The target is a carrier domain-containing protein from Pseudomonadota.

Target sequence: MYISVIEKIFKDVMYISEDTKIDVNKSLFLDYDMTSIDFIDFSFELKKNLNIDITPDTLWPINKMATLEENYSFKDKKWTHEGIFRLNRQLKFSDKVVINDSKIEFKELYKYFTIYYINQKLIHSLQNSE

Starting binder: SSNREEKIRLTKELIATLKKTADPAKLEEALQDFLRLAPEIEKVEDELLIYTVKFAIGAMKVFGGIAEIERDKTIARLEQYLKEVQS

Computed backbone of the complex, before any changes:
């Protein structure tokens, strides 16, 4: 269980007061205004503080899937069949998300990047690497 | 030594391009050139820079541009890297 440590690191990166309550089910991108740069900083602070082997691409692979895989997951502004399958595998850590729309916008995907998602992904990653 | 000089050159070119133009194709080309001569990862700041560049490439490909605040932060990280390579 990593909720408290994730929350603390997020607040530190975003310069949010420790007294501010963070909703573990709200989007860090959309509801708390985290930019891509903040996300990168946050990812590395998680790696450092938890002494785990994560990267921005393993924590939230959506950018890599859309831009760096030569149309495997994303082509012509649409998610491929493989892309939809992979999105659903990633977003199950955000609790029962089912994506059926190949034209789903990135902003809609950002809704699922939450402290809850991160906690579930870290639990899964550490259990499998042990 | 020649690799160090090329790192300096590409870093300076990328900074200049980020300051001078909003053209996504030119920005992406400069970002890709820098990434191909990627700095060796000796510390966490090197990894931060690499991912900053990767996400800027993503912004060019997906959104056709980069937000001003992200552009400014990218420039700041490149300037710090340039200072370190030159020292």
């Amino acid at each position: 269980m990593y909720i408290s440590v994730i929350e603390k690191i997020f607040k530190d990166v975003m310069y949010i007061s420790e007294d501010t309550k963070i909703d573990v089910n709200k989007s860090l991108f959309l509801d708390y205004d985290m930019t891509s740069i903040d996300f990168i900083d946050f990812s590395f602070e998680l790696k450092k503080n938890l002494n785990i082997d994560i990267t921005p691409d393993t924590l939230w692979p959506i950018n890599k899937m859309a831009t760096l895989e030569e149309n495997y997951s994303f082509k012509d502004k649409k998610w491929t069949h493989e892309g939809i399958f992979r999105l659903n595998r990633q977003l199950k850590f955000s609790d029962k998300v089912v994506i059926n729309d190949s034209k789903i916008e990135f902003k809609e995907l950002y809704k699922y990047f939450t402290i809850y998602y991160i906690n579930q992904k870290l639990i899964h990653s550490l259990q499998n690497s042990e | 030594s020649s690799n160090r000089e090329e790192k300096i050159r590409l870093t300076k070119e990328l900074i200049a391009t980020l300051k001078k133009t909003a053209d996504p194709a030119k920005l992406e080309e400069a970002l890709q050139d820098f990434l191909r001569l990627a700095p060796e990862i000796e510390k966490v700041e090197d990894e931060l820079l690499i991912y900053t560049v990767k996400f800027a490439i993503g912004a060019m490909k997906v959104f056709g541009g980069i937000a001003e605040i992200e552009r400014d932060k990218t420039i700041a990280r490149l300037e710090q890297y340039l200072k370190e390579v030159q020292s």

Every structure and binding outcome here comes from computation, not from experiment.

## Trial 1: position 51

The first substitution is tyrosine 51 to lysine, in binder helix 3. The starting design cannot be placed reliably on the target, so the tyrosine's partners are unknown. Computed binding goes down. The variant's placement is also uncertain, leaving no contacts to explain the drop.

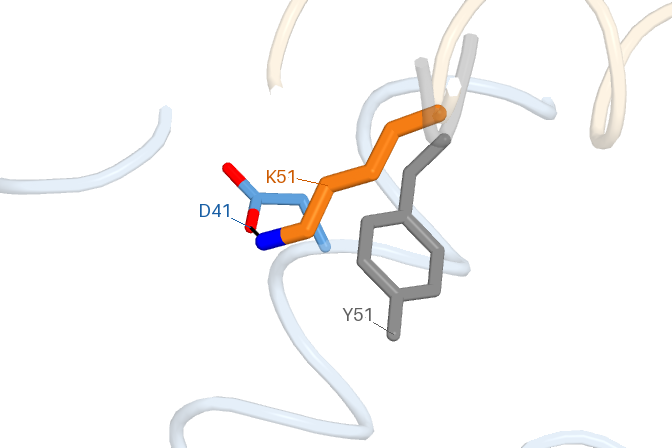
Tyrosine 51 to lysine near target Asp41, with the old binder laid onto the new pose, the old side chain gray, the new one orange and the target blue. Only one of the repeated predictions is pictured each time, with dashes for its possible hydrogen bonds; the text follows the consensus of the predictions, so the two can differ.

## Trial 2: positions 61, 70 and 77

Lysine 61 to glutamate in helix 3 joins glutamate 70 to leucine and arginine 77 to tyrosine in helix 4. None has established contacts. Computed binding goes down, and with the complex still ill defined, the cause is unclear.

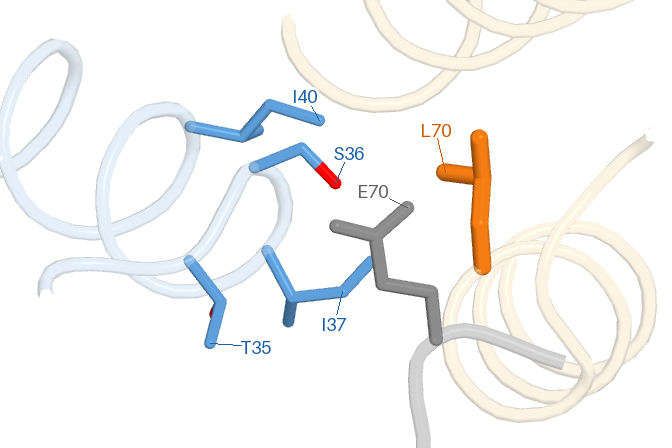
Glutamate 70 to leucine, with target Thr35, Ser36, Ile37 and Ile40.

## Trial 3: positions 52 and 63

Threonine 52 to arginine and phenylalanine 63 to isoleucine alter helix 3 residues whose partners are unknown. The pair sends computed binding down, again without a dependable structure to interpret.

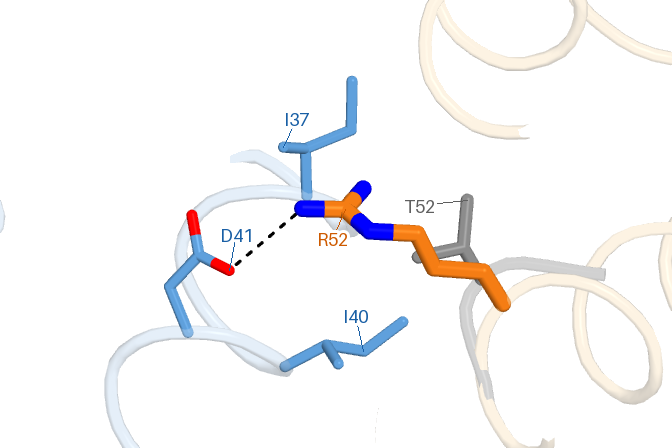
Threonine 52 to arginine, with target Ile37, Ile40 and Asp41.

## Trial 4: positions 47, 55 and 73

This trial combines glutamate 47 to glutamine, phenylalanine 55 to isoleucine and lysine 73 to leucine, all at sites without known contacts. Computed binding goes down. Two charges and a ring are gone, but the uncertain model cannot show which matters.

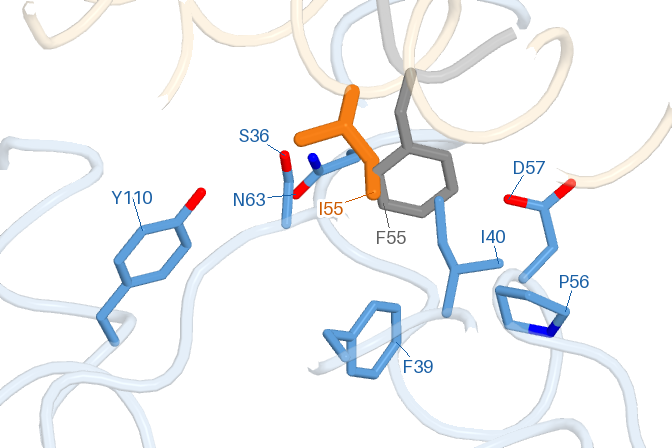
Phenylalanine 55 to isoleucine, with target residues including Phe39, Ile40 and Pro56.

## Trial 5: positions 51, 55 and 70

The substitutions are tyrosine 51 to alanine, phenylalanine 55 to methionine and glutamate 70 to arginine, again with no established partners. Down goes computed binding, and the binder's placement remains unresolved.

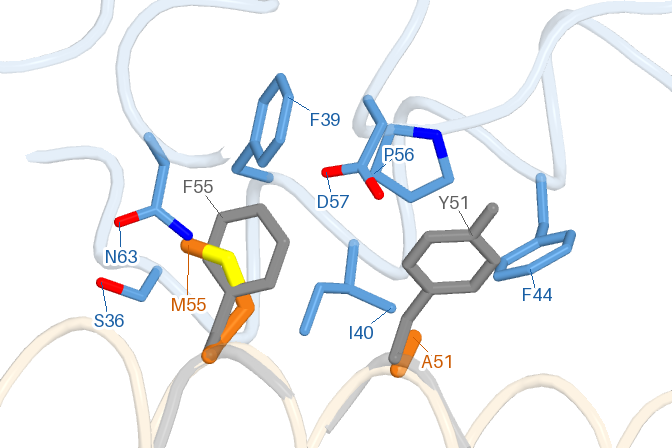
Phenylalanine 55 to methionine and tyrosine 51 to alanine, with target residues including Phe39, Ile40, Phe44 and Pro56.

## Trial 6: position 47

Glutamate 47 to tyrosine trades a helix 3 charge, its contacts unknown, for a ring. Computed binding goes down, with no reliable geometry to say why. The starting sequence remains the working design.

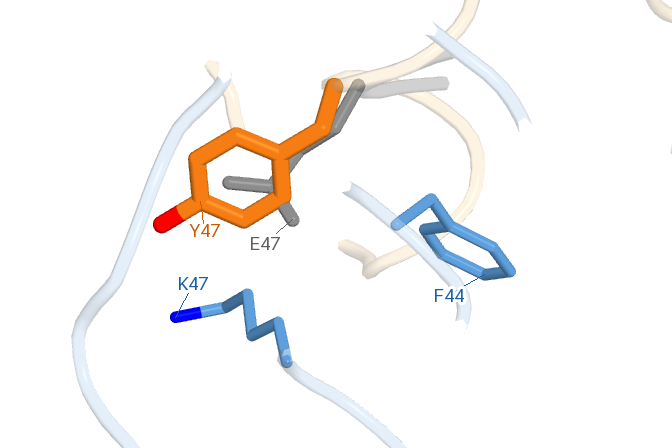
Glutamate 47 to tyrosine, with target Phe44 and Lys47.

## Trial 7: positions 48, 58 and 73

Leucine 48 to glutamate and glycine 58 to phenylalanine in helix 3 accompany lysine 73 to glutamate in helix 4. The old residues have no assignable contacts. Computed binding goes up, and all three enter the working design.

A credible complex now appears. Binder Phe58 rests against target Asn63, Thr67, Phe106 and Tyr110, while binder Glu73 touches target Ile37. Binder Glu48 meets target Ile40 and Phe44, but lies near the like charge of Asp41. A ring in place of glycine plausibly supplies an anchor, though this trial cannot apportion credit.

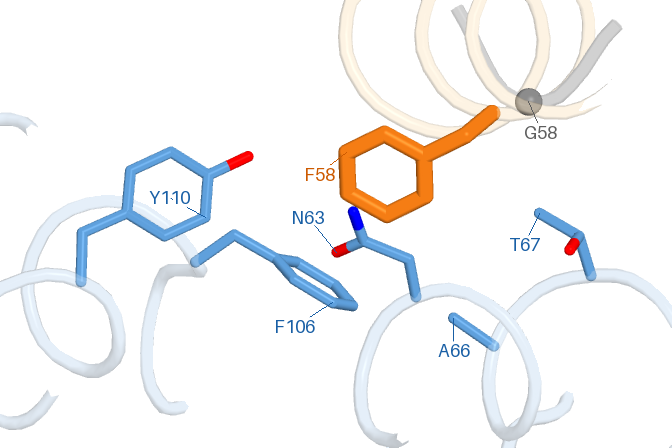
Glycine 58 to phenylalanine, with target Asn63, Ala66, Thr67, Phe106 and Tyr110.

## Trial 8: position 58

Phenylalanine 58 to methionine replaces the ring lying against target Asn63, Thr67, Phe106 and Tyr110. Computed binding goes down, so the phenylalanine stays. The variant can no longer be placed reliably, suggesting that this patch needs a broad, rigid ring more than a flexible hydrophobic chain.

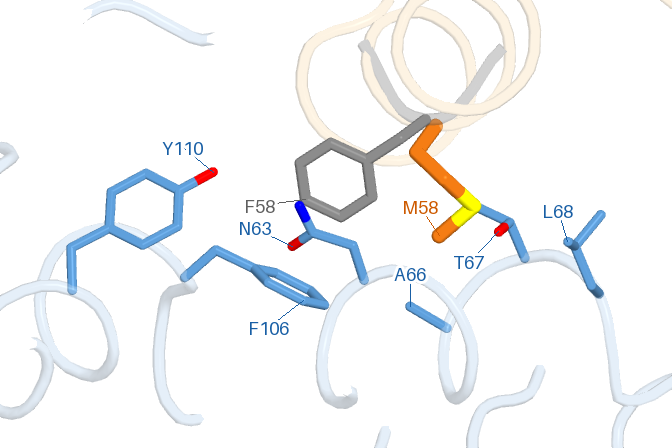
Phenylalanine 58 to methionine, laid onto the earlier design's pose, with target residues including Asn63, Thr67, Phe106 and Tyr110.

## Trial 9: positions 48 and 62

Glutamate 48 to leucine restores the original residue beside target Ile40, Phe44 and Asp41. Valine 62 to phenylalanine enlarges a helix 3 side chain touching target Phe106. Computed binding goes up sharply, and both are kept.

Binder Leu48 touches target Phe44, and binder Phe62 spans target Ala66, Phe74 and Phe106. Binder Glu70 gains contacts with target Thr35 and Ile37 and a hydrogen bond to the Ser36 backbone. Binder Lys54 and Lys61 leave target Leu68 and Thr67, respectively. Fuller aromatic packing and relief of charge repulsion may both contribute.

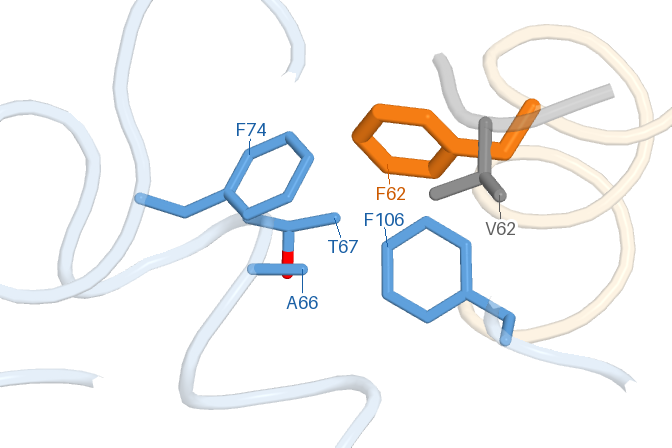
Valine 62 to phenylalanine, with target Ala66, Thr67, Phe74 and Phe106.

## Trial 10: position 35

Leucine 35 to proline changes a helix 2 residue with no persistent target contact. Computed binding goes up, and the working design takes the proline.

Pro35 also stays off the target, but other contacts shift. Binder Lys61 forms a salt bridge with target Glu70, binder Phe62 reaches target Thr67, and binder Glu73 hydrogen-bonds to target Thr35. Binder Leu48 eases off target Phe44, and binder Glu70 and Glu73 leave target Ile37. The effect is presumably indirect: proline restricts the backbone and may adjust how the helices sit.

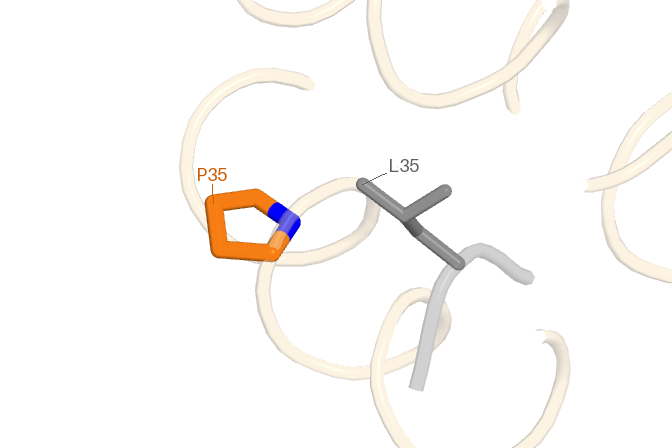
Leucine 35 to proline, with the old binder laid onto the new pose and no target residue close enough to draw.

## Trial 11: positions 51 and 69

Tyrosine 51 to isoleucine removes a side chain that contacts target Ile40, Phe44, Thr55, Pro56 and Asp57 and hydrogen-bonds to Thr55. Isoleucine 69 to leucine alters a helix 4 residue that only grazes target Thr35. Computed binding goes down steeply.

The complex becomes uncertain. The tyrosine is the likelier cause, since isoleucine has neither its ring nor its hydroxyl, but the substitutions are not tested separately.

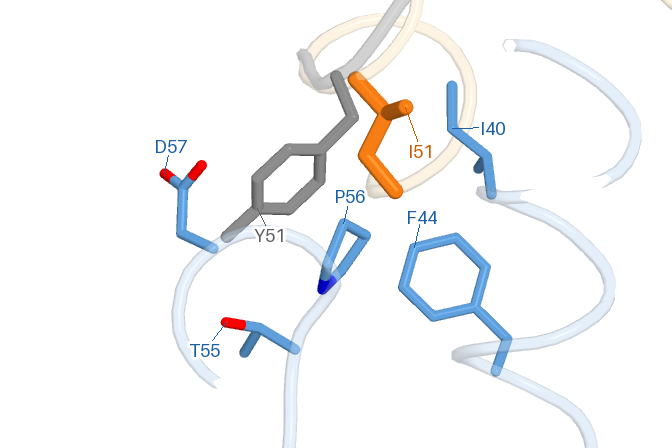
Tyrosine 51 to isoleucine, laid onto the earlier design's pose, with target Ile40, Phe44, Thr55, Pro56 and Asp57.

## Trial 12: positions 51, 55 and 63

Tyrosine 51 to histidine comes with phenylalanine 55 to leucine and phenylalanine 63 to methionine. Binder Tyr51 has the contacts just described. Binder Phe55 lies against target Ser36, Phe39, Ile40 and Pro56, and binder Phe63 against target Phe106, Lys107 and Tyr110. The result is a large step down in computed binding.

No dependable placement survives. Shrinking three aromatic side chains probably leaves too little surface buried, though their individual shares are unknown.

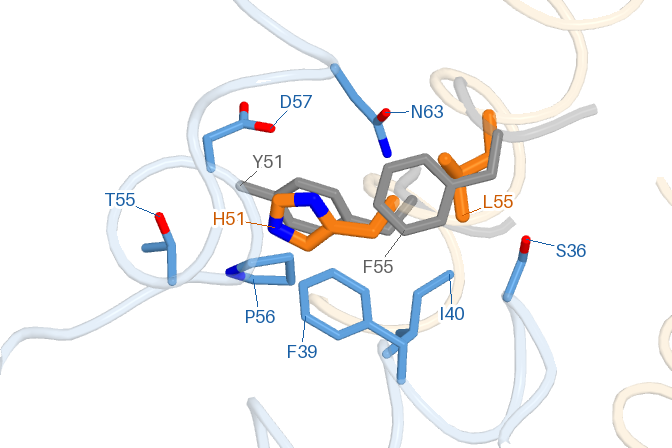
Tyrosine 51 to histidine and phenylalanine 55 to leucine, with target residues including Phe39, Ile40, Thr55 and Pro56.

## Trial 13: position 70

Glutamate 70 to phenylalanine replaces a helix 4 residue that touches target Thr35 and hydrogen-bonds to Ser36, including its backbone. Computed binding goes far down.

The ring still touches target Thr35 but cannot make those bonds. Farther away, binder Tyr51 loses its hydrogen bond to target Thr55, and binder Phe63 leaves target Phe106 and Lys107. The glutamate appears to steady the whole interface through this polar attachment.

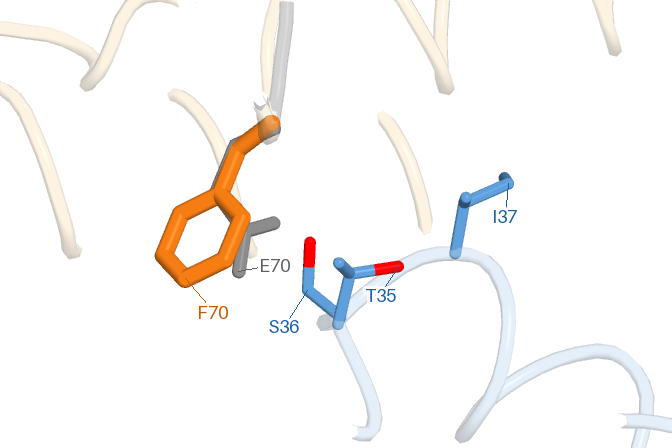
Glutamate 70 to phenylalanine, with target Thr35, Ser36 and Ile37.

## Trial 14: positions 48, 51 and 69

Here leucine 48 to tryptophan joins tyrosine 51 to lysine and isoleucine 69 to histidine. Binder Leu48 only brushes target Ile37, Ile40 and Phe44, and binder Ile69 skims target Thr35. Binder Tyr51 fills the site around target Phe44 and Thr55. Computed binding goes down by a wide margin.

The model gives no trustworthy contacts. Losing the tyrosine is again a plausible cause, although the bulky tryptophan or the histidine could contribute.

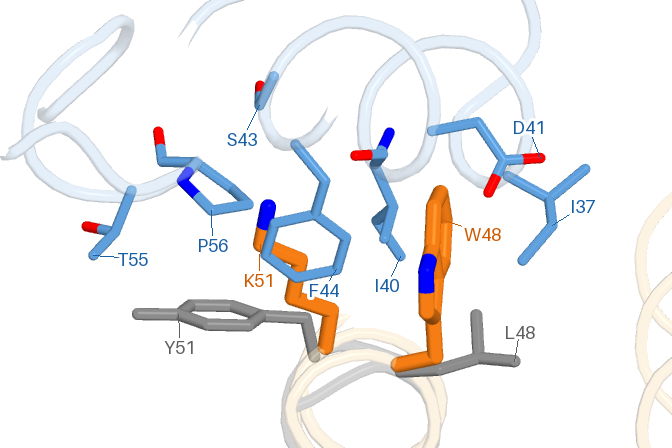
Tyrosine 51 to lysine and leucine 48 to tryptophan, laid onto the earlier design's pose, with target residues including Ile40, Phe44 and Thr55.

## Trial 15: positions 48 and 54

Leucine 48 to phenylalanine enlarges the residue lightly touching target Ile37, Ile40 and Phe44. Lysine 54 to serine removes a salt bridge to target Asp57. Computed binding holds about level, and the working design is unchanged.

Binder Phe48 sits more firmly against the same hydrophobic residues, but Ser54 makes no lasting contact, and binder Thr74 leaves target Ile37. The gains and losses may cancel, or each may matter little.

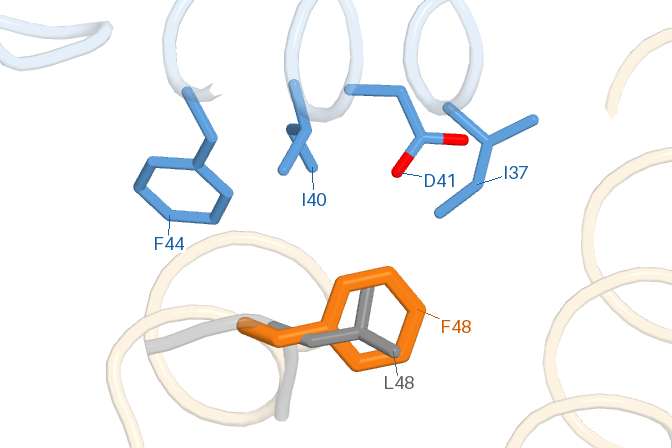
Leucine 48 to phenylalanine, with target Ile37, Ile40, Asp41 and Phe44.

## Trial 16: positions 47 and 77

Glutamate 47 to tryptophan replaces a residue that touches target Phe44 and forms a salt bridge with target Lys47. Arginine 77 to leucine replaces one that lies against target Ile37 and pairs with Asp41. Computed binding goes down heavily.

The binder's position becomes uncertain. Neither hydrophobic replacement can form a salt bridge, so lost charge pairing is a likely reason, though neither site is isolated.

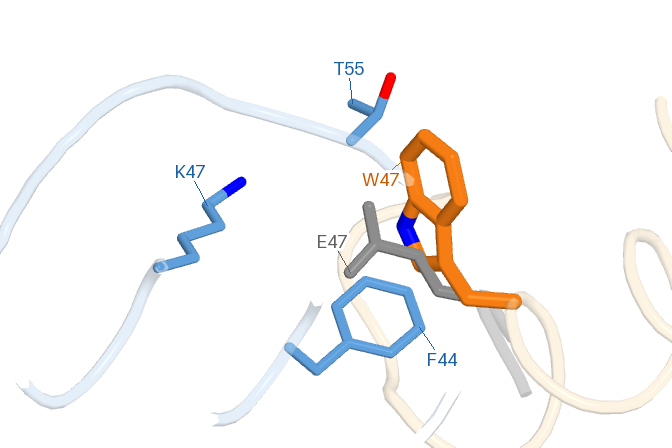
Glutamate 47 to tryptophan, with target Phe44, Lys47 and Thr55.

## What the target favors

The best design comes from trial 10, with far better predicted binding than the start and a confidently modelled interface. It carries leucine 35 to proline, glycine 58 to phenylalanine, valine 62 to phenylalanine and lysine 73 to glutamate.

Final binder: SSNREEKIRLTKELIATLKKTADPAKLEEALQDFPRLAPEIEKVEDELLIYTVKFAIFAMKFFGGIAEIERDETIARLEQYLKEVQS

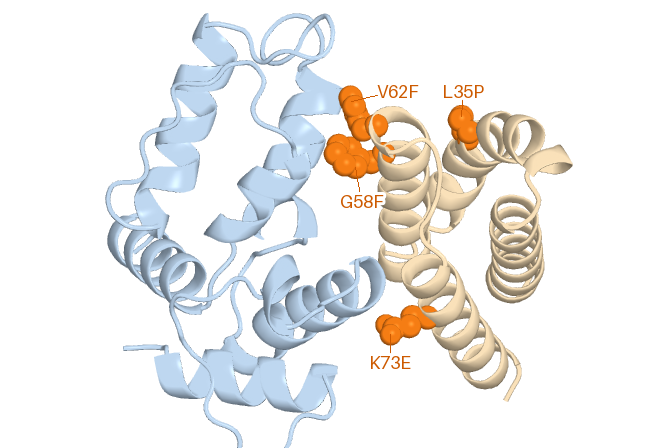
The final complex, with the target pale blue, the binder pale orange and side chains that differ from the start as orange spheres.

The predictions favor an aromatic face on binder helix 3. Tyr51 and Phe55 cover the target patch around Ile40 and Pro56, with the tyrosine hydrogen-bonding to target Thr55. Binder Phe58, Phe62 and Phe63 gather around target Phe106. Only Phe58 is tested alone from a well-defined complex; the other rings are supported by contacts and mostly by combined substitutions.

Around these rings, the predictions favor complementary polar groups, most clearly binder Glu70 bonding to target Ser36. Binder Glu73 hydrogen-bonds to target Thr35, despite nearby Asp38. Binder Glu47, Lys61 and Arg77 pair with target Lys47, Glu70 and Asp41, respectively. The bridge from binder Lys54 to target Asp57 may be more expendable. Away from the interface, proline is preferred over leucine at binder position 35.

The predictions argue against shrinking the rings or exchanging the Ser36 hydrogen bonds for hydrophobic bulk. More tentatively, they discourage removing the charges at binder positions 47 and 77, or placing an acid at binder position 48, beside target Asp41, where leucine and perhaps phenylalanine fit.